# Shaping a minibinder against a clostridial rubredoxin

A tryptophan, next to last in the target's chain, lies at the site examined here, alongside a broad helical face and a few strand and loop residues. The target is rubredoxin from Clostridia, possibly one domain of the full protein, and the binder is a helical minibinder of 92 residues. Every structure and every statement about binding below comes from computation, not experiment.

Target sequence: MWKCTVCGYVHDGDEAPERCPKCGVPKEKFERLPEEKANPIERSRFTNQLLAALMGYAEELEAIADEGLEDNLDPGCKGVFTYVKRFAREMGQMAKAEIQAHIQKGKWG

Starting binder: ASIVEILDALISENNELLRRFVRTGDEAVKEEFKNKLRQYYLLMNRTPEQIERFLETPQIKEFFRIAKEAGNNPQALRELQRLLIEFLRTPA

Backbone model:
Amino acid sequence: MWKCTVCGYVHDGDEAPERCPKCGVPKEKFERLPEEKANPIERSRFTNQLLAALMGYAEELEAIADEGLEDNLDPGCKGVFTYVKRFAREMGQMAKAEIQAHIQKGKWG
Amino acid sequence: ASIVEILDALISENNELLRRFVRTGDEAVKEEFKNKLRQYYLLMNRTPEQIERFLETPQIKEFFRIAKEAGNNPQALRELQRLLIEFLRTPA
């Protein structure tokens, strides 16, 4: 596992890539990650993908709630869409906060 | 901008470009959408080879076929948005 020292891009493999695919720096700018740094990155990848998906679902739920509030059929529906909009915003913010914590703890890459 | 802010912007931009492609059928909008999807996967630590392999899969080809044929059908747009989110969680 290799990390770009310029932009932080992480490459899996026995050798660093000839160029960083994110920032374009040459192979010599990569550092090999020791196992104690590599393991938290690898172990967290699946969870980080789920957290990113929750950010996407939160945006979709908020859009549905906004459409329902605009439609304004009755007070019961208004209650449901008001709740869903609030919940979706909180869920999205929780996912962002957890991703930020993972990045700060070396659980990203 | 922080990594989480860039990630949030890419997710929102992907959703906006999908809506625009469904509305217009514009091949330039499709290519812009694919480029934003590449940026997302690079941020999620996929290689260019993994990304291009993923973009060539039958699932992605079917996604774009459905998107071009969706027209103004709101149910089709919702299904495409669900599929896009599933791509965000899928390893390449």

In the starting model, the binder's helix 1 runs past the target's Trp108, Lys96, Met55 and Glu59. Helix 2 and the stretch after it reach the target's Gln49, Trp108 and Pro21, while helix 5 lies near its Tyr57 and Glu60. Each variant edits the best binder so far, called the parent, and is compared with it.

## 1. L42V

The binder's Leu42, in helix 2, rests against Pro21 in a target loop. With valine there, the variant is predicted to bind more weakly, and the parent stays. No reliable bound structure emerges. Valine is shorter and less comfortable in a helix, so lost reach or a less stable helix could be responsible.

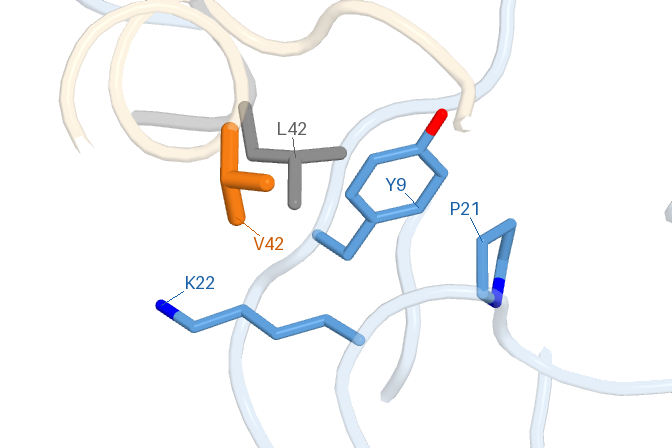
L42V near the target's Tyr9, Pro21 and Lys22, with the old side chain in gray, the new one in orange and target residues in blue. Only one of the repeated predictions is pictured each time, with dashes for its possible hydrogen bonds; the text follows the consensus of the predictions, so the two can differ.

## 2. M44S + P91E

Met44 of binder helix 2 lies against the target's Gln49 and Trp108, while Pro91, in the binder's tail, grazes Gln49. The pair is predicted to bind more weakly and is dropped. Its placement is uncertain. Serine would leave much of methionine's nonpolar space empty, although the new glutamate may also contribute.

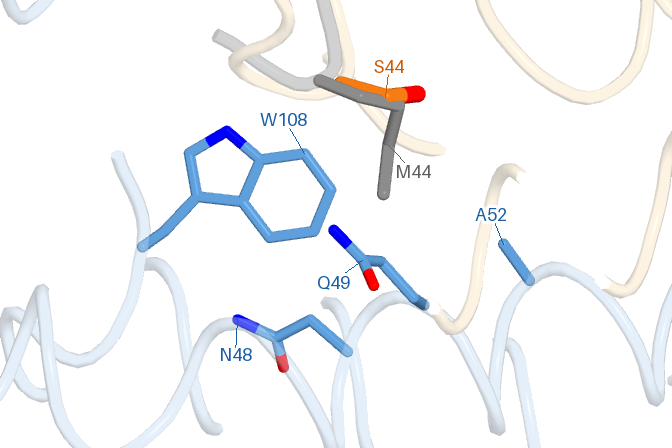
M44S with the target's Asn48, Gln49, Ala52 and Trp108.

## 3. I11L + L43G

The binder's Ile11, in helix 1, contacts the target's Met55, and Leu43 in helix 2 just brushes the target's Lys22 and Trp108. Predicted binding is weaker, so neither edit is kept. The model cannot settle on a pose. Glycine may loosen helix 2, or leucine may fit Met55 less well.

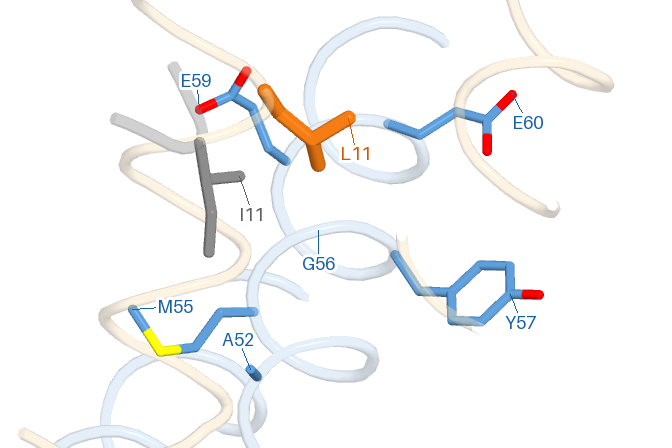
I11L beside the target's Ala52, Met55 and Gly56.

## 4. Y41L

Tyr41 sits in binder helix 2 and has no consistent contact with the target. The leucine variant is predicted to bind more tightly and becomes the parent.

Leu41 makes no lasting contact either, but the interface shifts around it. The binder's Leu7 gains the target's Ile99, Ile11 gains Ala52, and Asn15 forms a hydrogen bond to the backbone of Gly56. The binder's Ser12 and Arg46 lose their hydrogen bonds to the target's Glu59 and Tyr9, and Leu42 leaves Pro21. The effect is probably indirect, perhaps a change in how the binder's helices settle together.

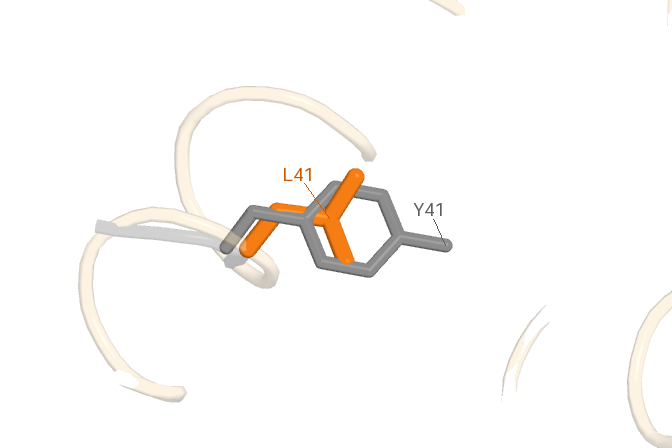
Y41L, with no target residue close enough to be drawn.

## 5. N73E

In the new parent, Asn73 of binder helix 5 forms a hydrogen bond with the target's Glu60. Glutamate here is predicted to bind more weakly and is not retained. The pose is unreliable, but a likely cause is that a hydrogen bond donor has become a negative charge facing another negative charge.

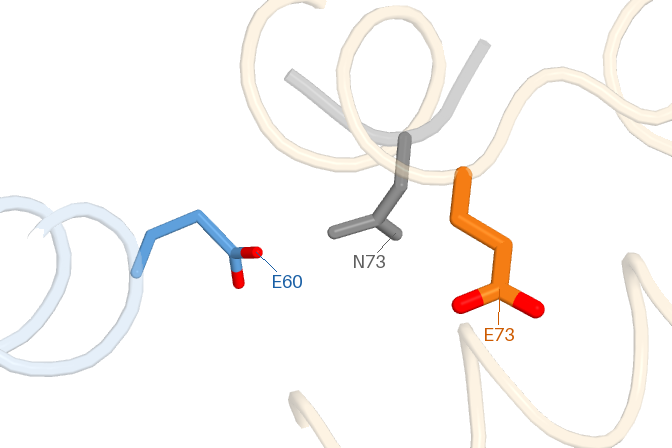
N73E opposite the target's Glu60.

## 6. I85V

Ile85, in binder helix 5, nestles against the target's Phe46, Gln49 and Leu50 and has a backbone hydrogen bond to Gln49. Valine leaves predicted binding about the same, and the parent stands. Val85 holds no consistent target contact, so the contacts do not explain the tie. This parent may depend little on isoleucine's extra reach.

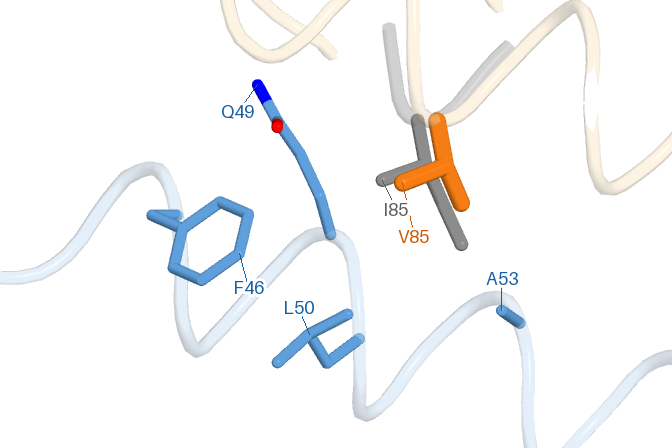
I85V near the target's Phe46, Gln49, Leu50 and Ala53.

## 7. I11V

The binder's Ile11 now touches both Ala52 and Met55 on the target helix. With valine, the variant is predicted to bind about as tightly as the parent, which remains in place. Val11 keeps Met55 and loses Ala52, suggesting that a smaller branched side chain covers what matters here.

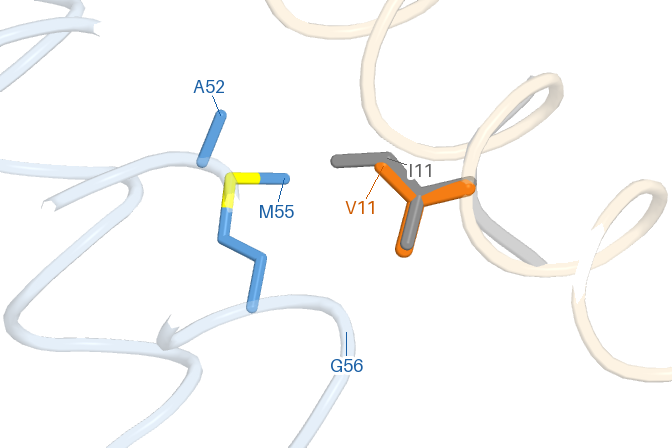
I11V facing the target's Ala52, Met55 and Gly56.

## 8. I3R + R46K

Ile3, early in binder helix 1, sits against the target's Ile103 and Trp108. The binder's loop residue Arg46 only skims the target's Tyr9. This variant is predicted to bind far more weakly and is discarded. It has no dependable pose. Putting a charge into a nonpolar patch seems more disruptive than exchanging two basic residues, but neither edit is tested alone.

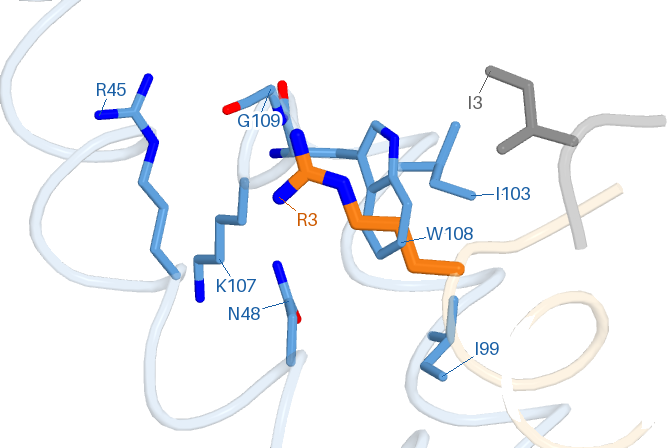
I3R among the target's Ile99, Ile103, Lys107 and Trp108.

## 9. L84G + L88Q

Both leucines belong to binder helix 5 and meet the target's Gln49, Leu84 through a backbone hydrogen bond and Leu88 through packing. The variant is predicted to bind much more weakly, so the parent stays. No convincing complex forms. Glycine could destabilize the helix, while glutamine makes a nonpolar contact surface polar, and either might be enough.

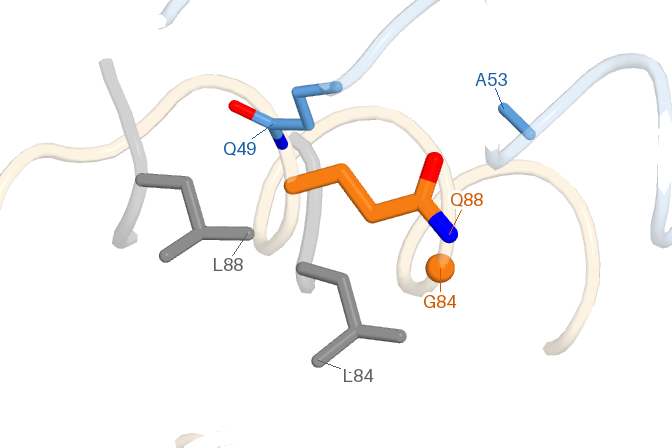
L84G + L88Q near the target's Gln49 and Ala53.

## 10. N45G + I85Q

Asn45, in the binder loop after helix 2, touches the target's Val10 and Gly109. The binder's Ile85 lies against the target's Phe46, Gln49 and Leu50. Predicted binding is far weaker, and the pair is set aside. The binder cannot be placed reliably. Since valine is tolerated at 85, glutamine's polarity is a plausible problem, though the loop edit cannot be excluded.

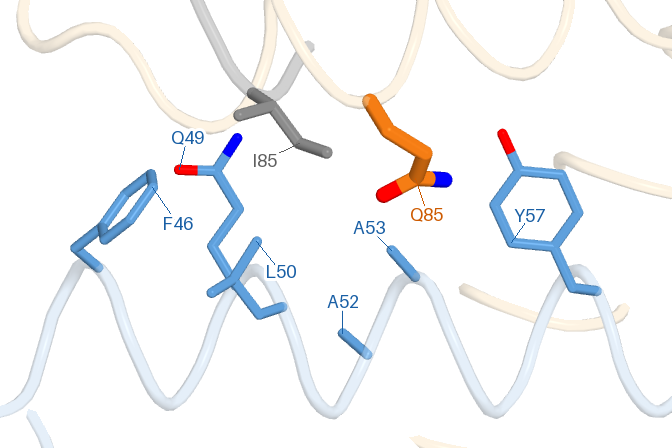
I85Q by the target's Phe46, Gln49, Leu50 and Ala53.

## 11. N45G + L88Q

This variant removes the binder's Asn45 side chain from the target's Val10 and Gly109 and replaces Leu88, which leans on the target's Gln49. It is predicted to bind far more weakly, and the parent is unchanged. Its pose is again uncertain. Each edit has already appeared in a pair with much weaker predicted binding, so this result does not separate them.

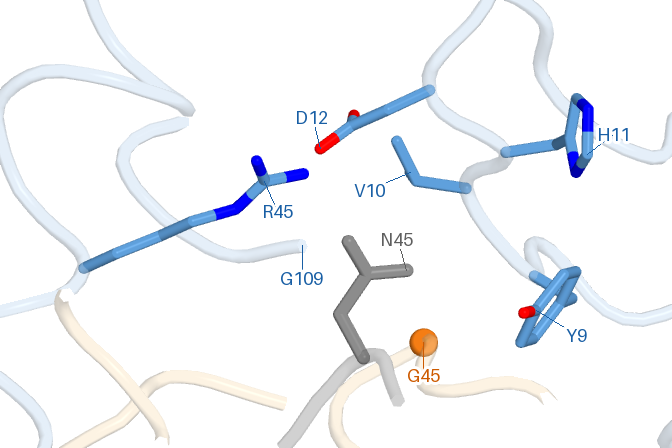
N45G near the target's Val10, Asp12, Arg45 and Gly109.

## 12. I3L + M44Y

The binder's Ile3 and Met44 both contact the target's Trp108, with Ile3 also reaching Ile103 and Met44 reaching Gln49. Together the edits are predicted to bind much more weakly and are dropped. No trustworthy pose is found. Both new side chains are largely nonpolar, so shape may matter: a rigid tyrosine ring might not fit where flexible methionine does, or leucine might sit poorly at position 3.

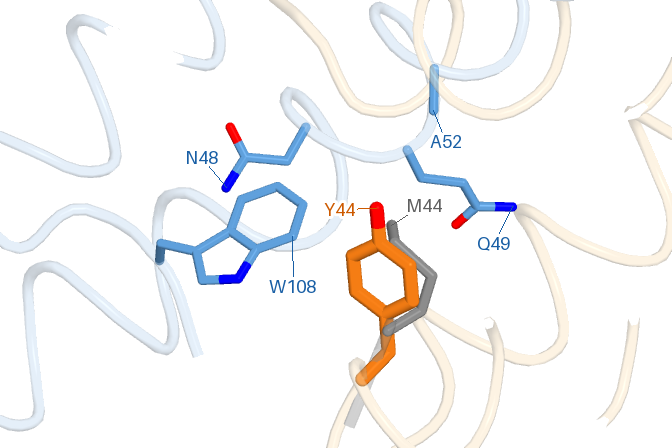
M44Y with the target's Asn48, Gln49, Ala52 and Trp108.

## 13. L7I + R19H

In binder helix 1, Leu7 touches the target's Ile99, and Arg19 forms salt bridges with the target's Glu59 and Glu60. The variant is predicted to bind far more weakly, leaving the parent in place. Its position on the target is unresolved. Histidine is shorter and mostly neutral, so it probably cannot keep the salt bridges, and isoleucine's different branching may add a cost.

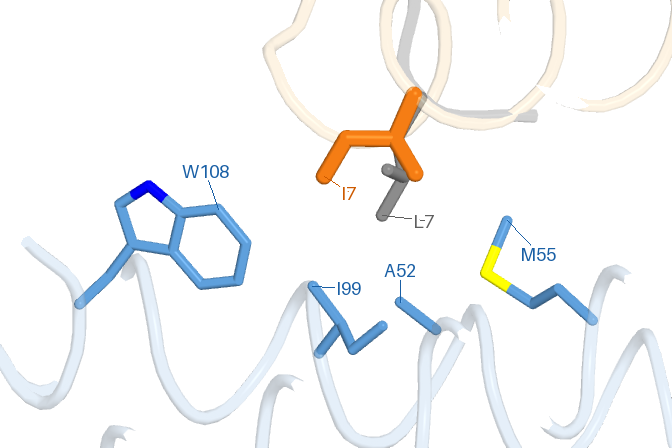
L7I near the target's Ala52, Met55, Ile99 and Trp108.

## 14. D8K

Asp8 of binder helix 1 lies against the target's Met55 and Lys96, forming a salt bridge with the lysine. After this single edit, the variant is predicted to bind far more weakly and is discarded. The model gives no secure pose. The simplest inference is that reversing the charge turns attraction to Lys96 into repulsion.

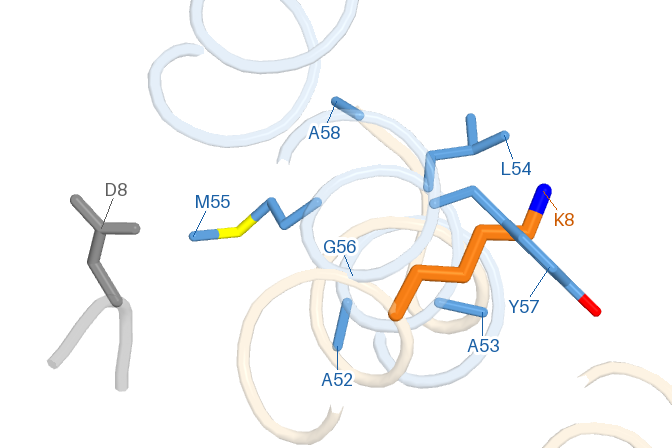
D8K beside the target helix from Ala52 to Ala58, including Met55.

## 15. L88Q

Here the binder's Leu88, which rests on the target's Gln49, is changed alone. Glutamine is predicted to bind much more weakly, and the parent stays. With no reliable pose, the reason is an inference: this position seems to need a nonpolar surface. L88Q could by itself account for variants 9 and 11, which therefore say little about L84G or N45G.

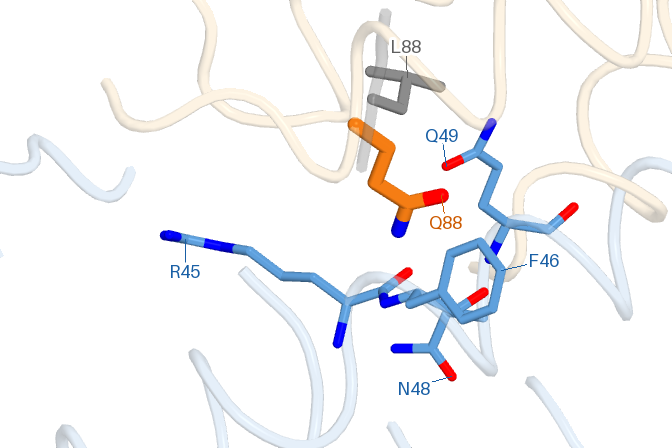
L88Q near the target's Arg45, Phe46, Asn48 and Gln49.

## 16. R19A + P48Q

The binder's Arg19 pairs with the target's Glu59 and Glu60, and Pro48 in binder helix 3 sits against the target's Pro21. Predicted binding is far weaker, so neither edit is carried forward. The complex is poorly defined. Alanine cannot form salt bridges, and both variants lacking Arg19 fare badly, but each includes another edit. Losing the rigid proline may matter too.

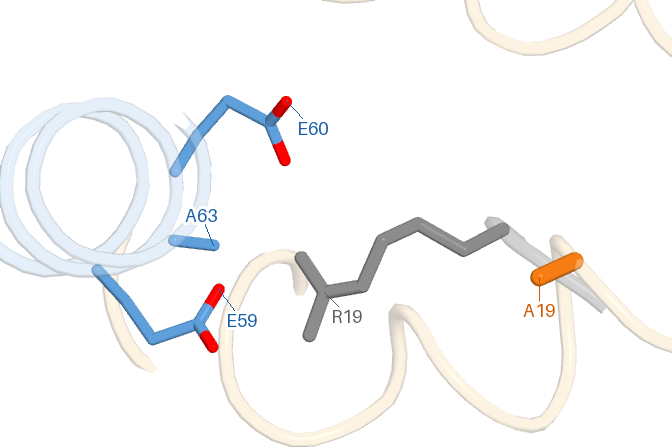
R19A opposite the target's Glu59, Glu60 and Ala63.

## 17. N45G + L88F

The binder's Asn45 touches the target's Val10 and Gly109, and its Leu88 touches Gln49. This pair is predicted to bind far more tightly and becomes the parent.

Phe88 spreads across the target's Arg45, Phe46 and Gln49, while Gly45 only brushes its Asp12, Arg45 and Gly109. The binder's Tyr40 gains a hydrogen bond to the target's Gln49, and Leu42 settles against Tyr9 and Pro21. A broad aromatic ring plausibly suits this surface, consistent with the poor result for glutamine at 88. Glycine may also let the loop adjust, and since neither edit is isolated, the gain belongs to the pair.

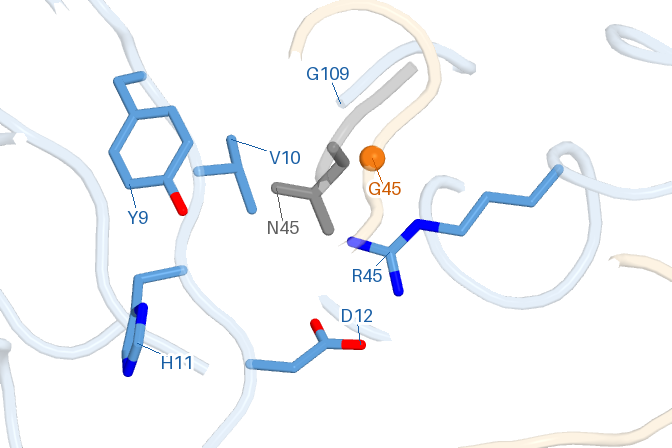
N45G with the target's Tyr9, Val10, Asp12, Arg45 and Gly109.

## 18. N73Q + L84M

In binder helix 5, Asn73 forms a hydrogen bond with the target's Glu60, and Leu84 now only grazes the target's Gln49. The variant is predicted to bind more tightly, and both edits pass into the new parent.

Gln73 keeps the hydrogen bond and also lies against Glu60, while Met84 remains marginal at the interface. Glutamine offers glutamate's length with a neutral amide, which may explain the contrast with N73E. Methionine could still contribute through packing within the binder.

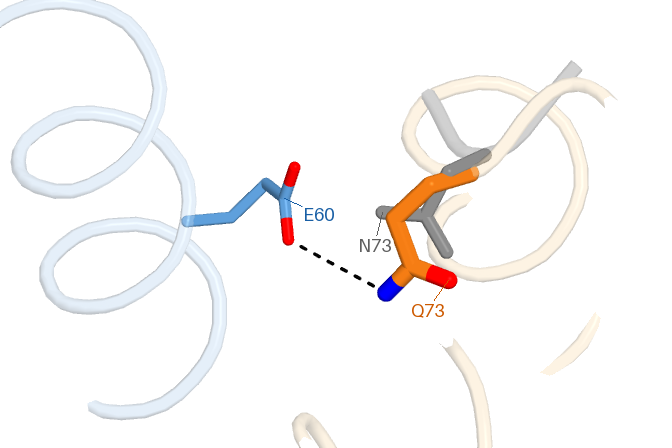
N73Q next to the target's Glu60.

## 19. L43F

Leu43 in binder helix 2 makes only glancing contact with the target's Trp108. The phenylalanine variant is predicted to bind more weakly and is not kept. Phe43 does pack against Trp108, so the contacts alone do not explain the loss. The larger ring may strain its surroundings.

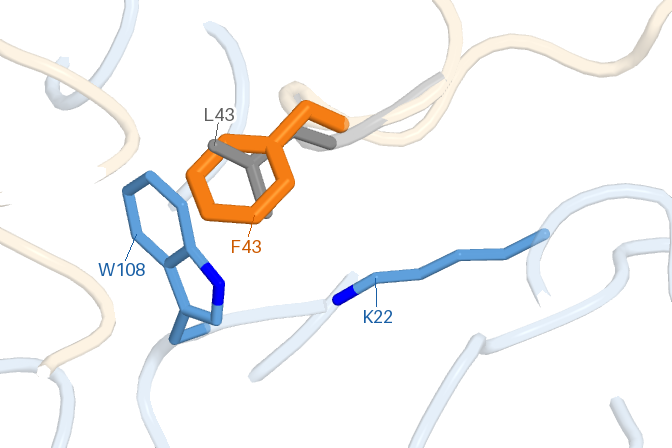
L43F near the target's Lys22 and Trp108.

## The resulting design

The best design is variant 18, carrying Y41L + N45G + N73Q + L84M + L88F. It is predicted to bind far more tightly than the starting binder, and its interface is modelled with confidence.

Final binder: ASIVEILDALISENNELLRRFVRTGDEAVKEEFKNKLRQYLLLMGRTPEQIERFLETPQIKEFFRIAKEAGNQPQALRELQRLMIEFFRTPA

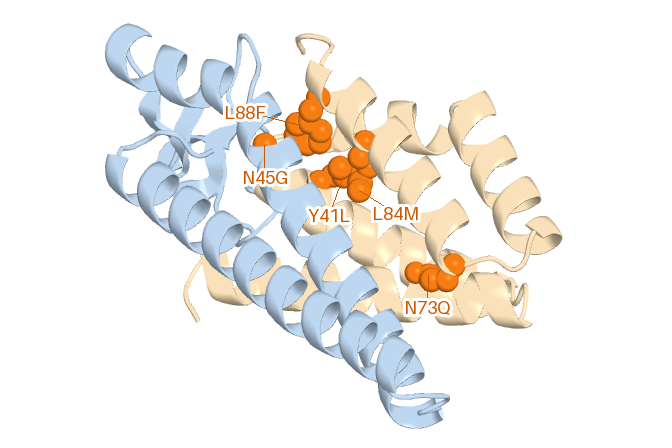
The final complex, with the target in pale blue, the binder in pale orange and side chains that differ from the start as orange spheres.

## What this target wants from a binder

The predictions favor nonpolar side chains of suitable shape around the target's Trp108. The binder's Ile3 covers Ile103 and Trp108, and flexible Met44 reaches Asn48, Gln49, Ala52 and Trp108. Nearby, the binder's Leu7 and Ile11 cover the target's Met55, with valine tolerated at 11.

At the target's Arg45, Phe46 and Gln49, the models favor phenylalanine at binder position 88, seen together with glycine at 45. A nonpolar branched residue at 85 sits beside it, and the binder's Tyr40 supplies a hydrogen bond to Gln49. Leucine is preferred to valine at 42, by the target's Pro21, and to tyrosine at 41, away from the interface.

The charged positions favor complementary partners: Asp8 for the target's Lys96, and a neutral amide at 73 for Glu60, with glutamine in the best design. Arg19 appears worth keeping for the target's Glu59 and Glu60, although that evidence comes from paired edits.

The predictions argue against lysine at 8, glutamate at 73, glutamine at 88 and phenylalanine at 43. Less certainly, they disfavor arginine at 3, serine or tyrosine at 44, glutamine at 85 and glycine within the helices.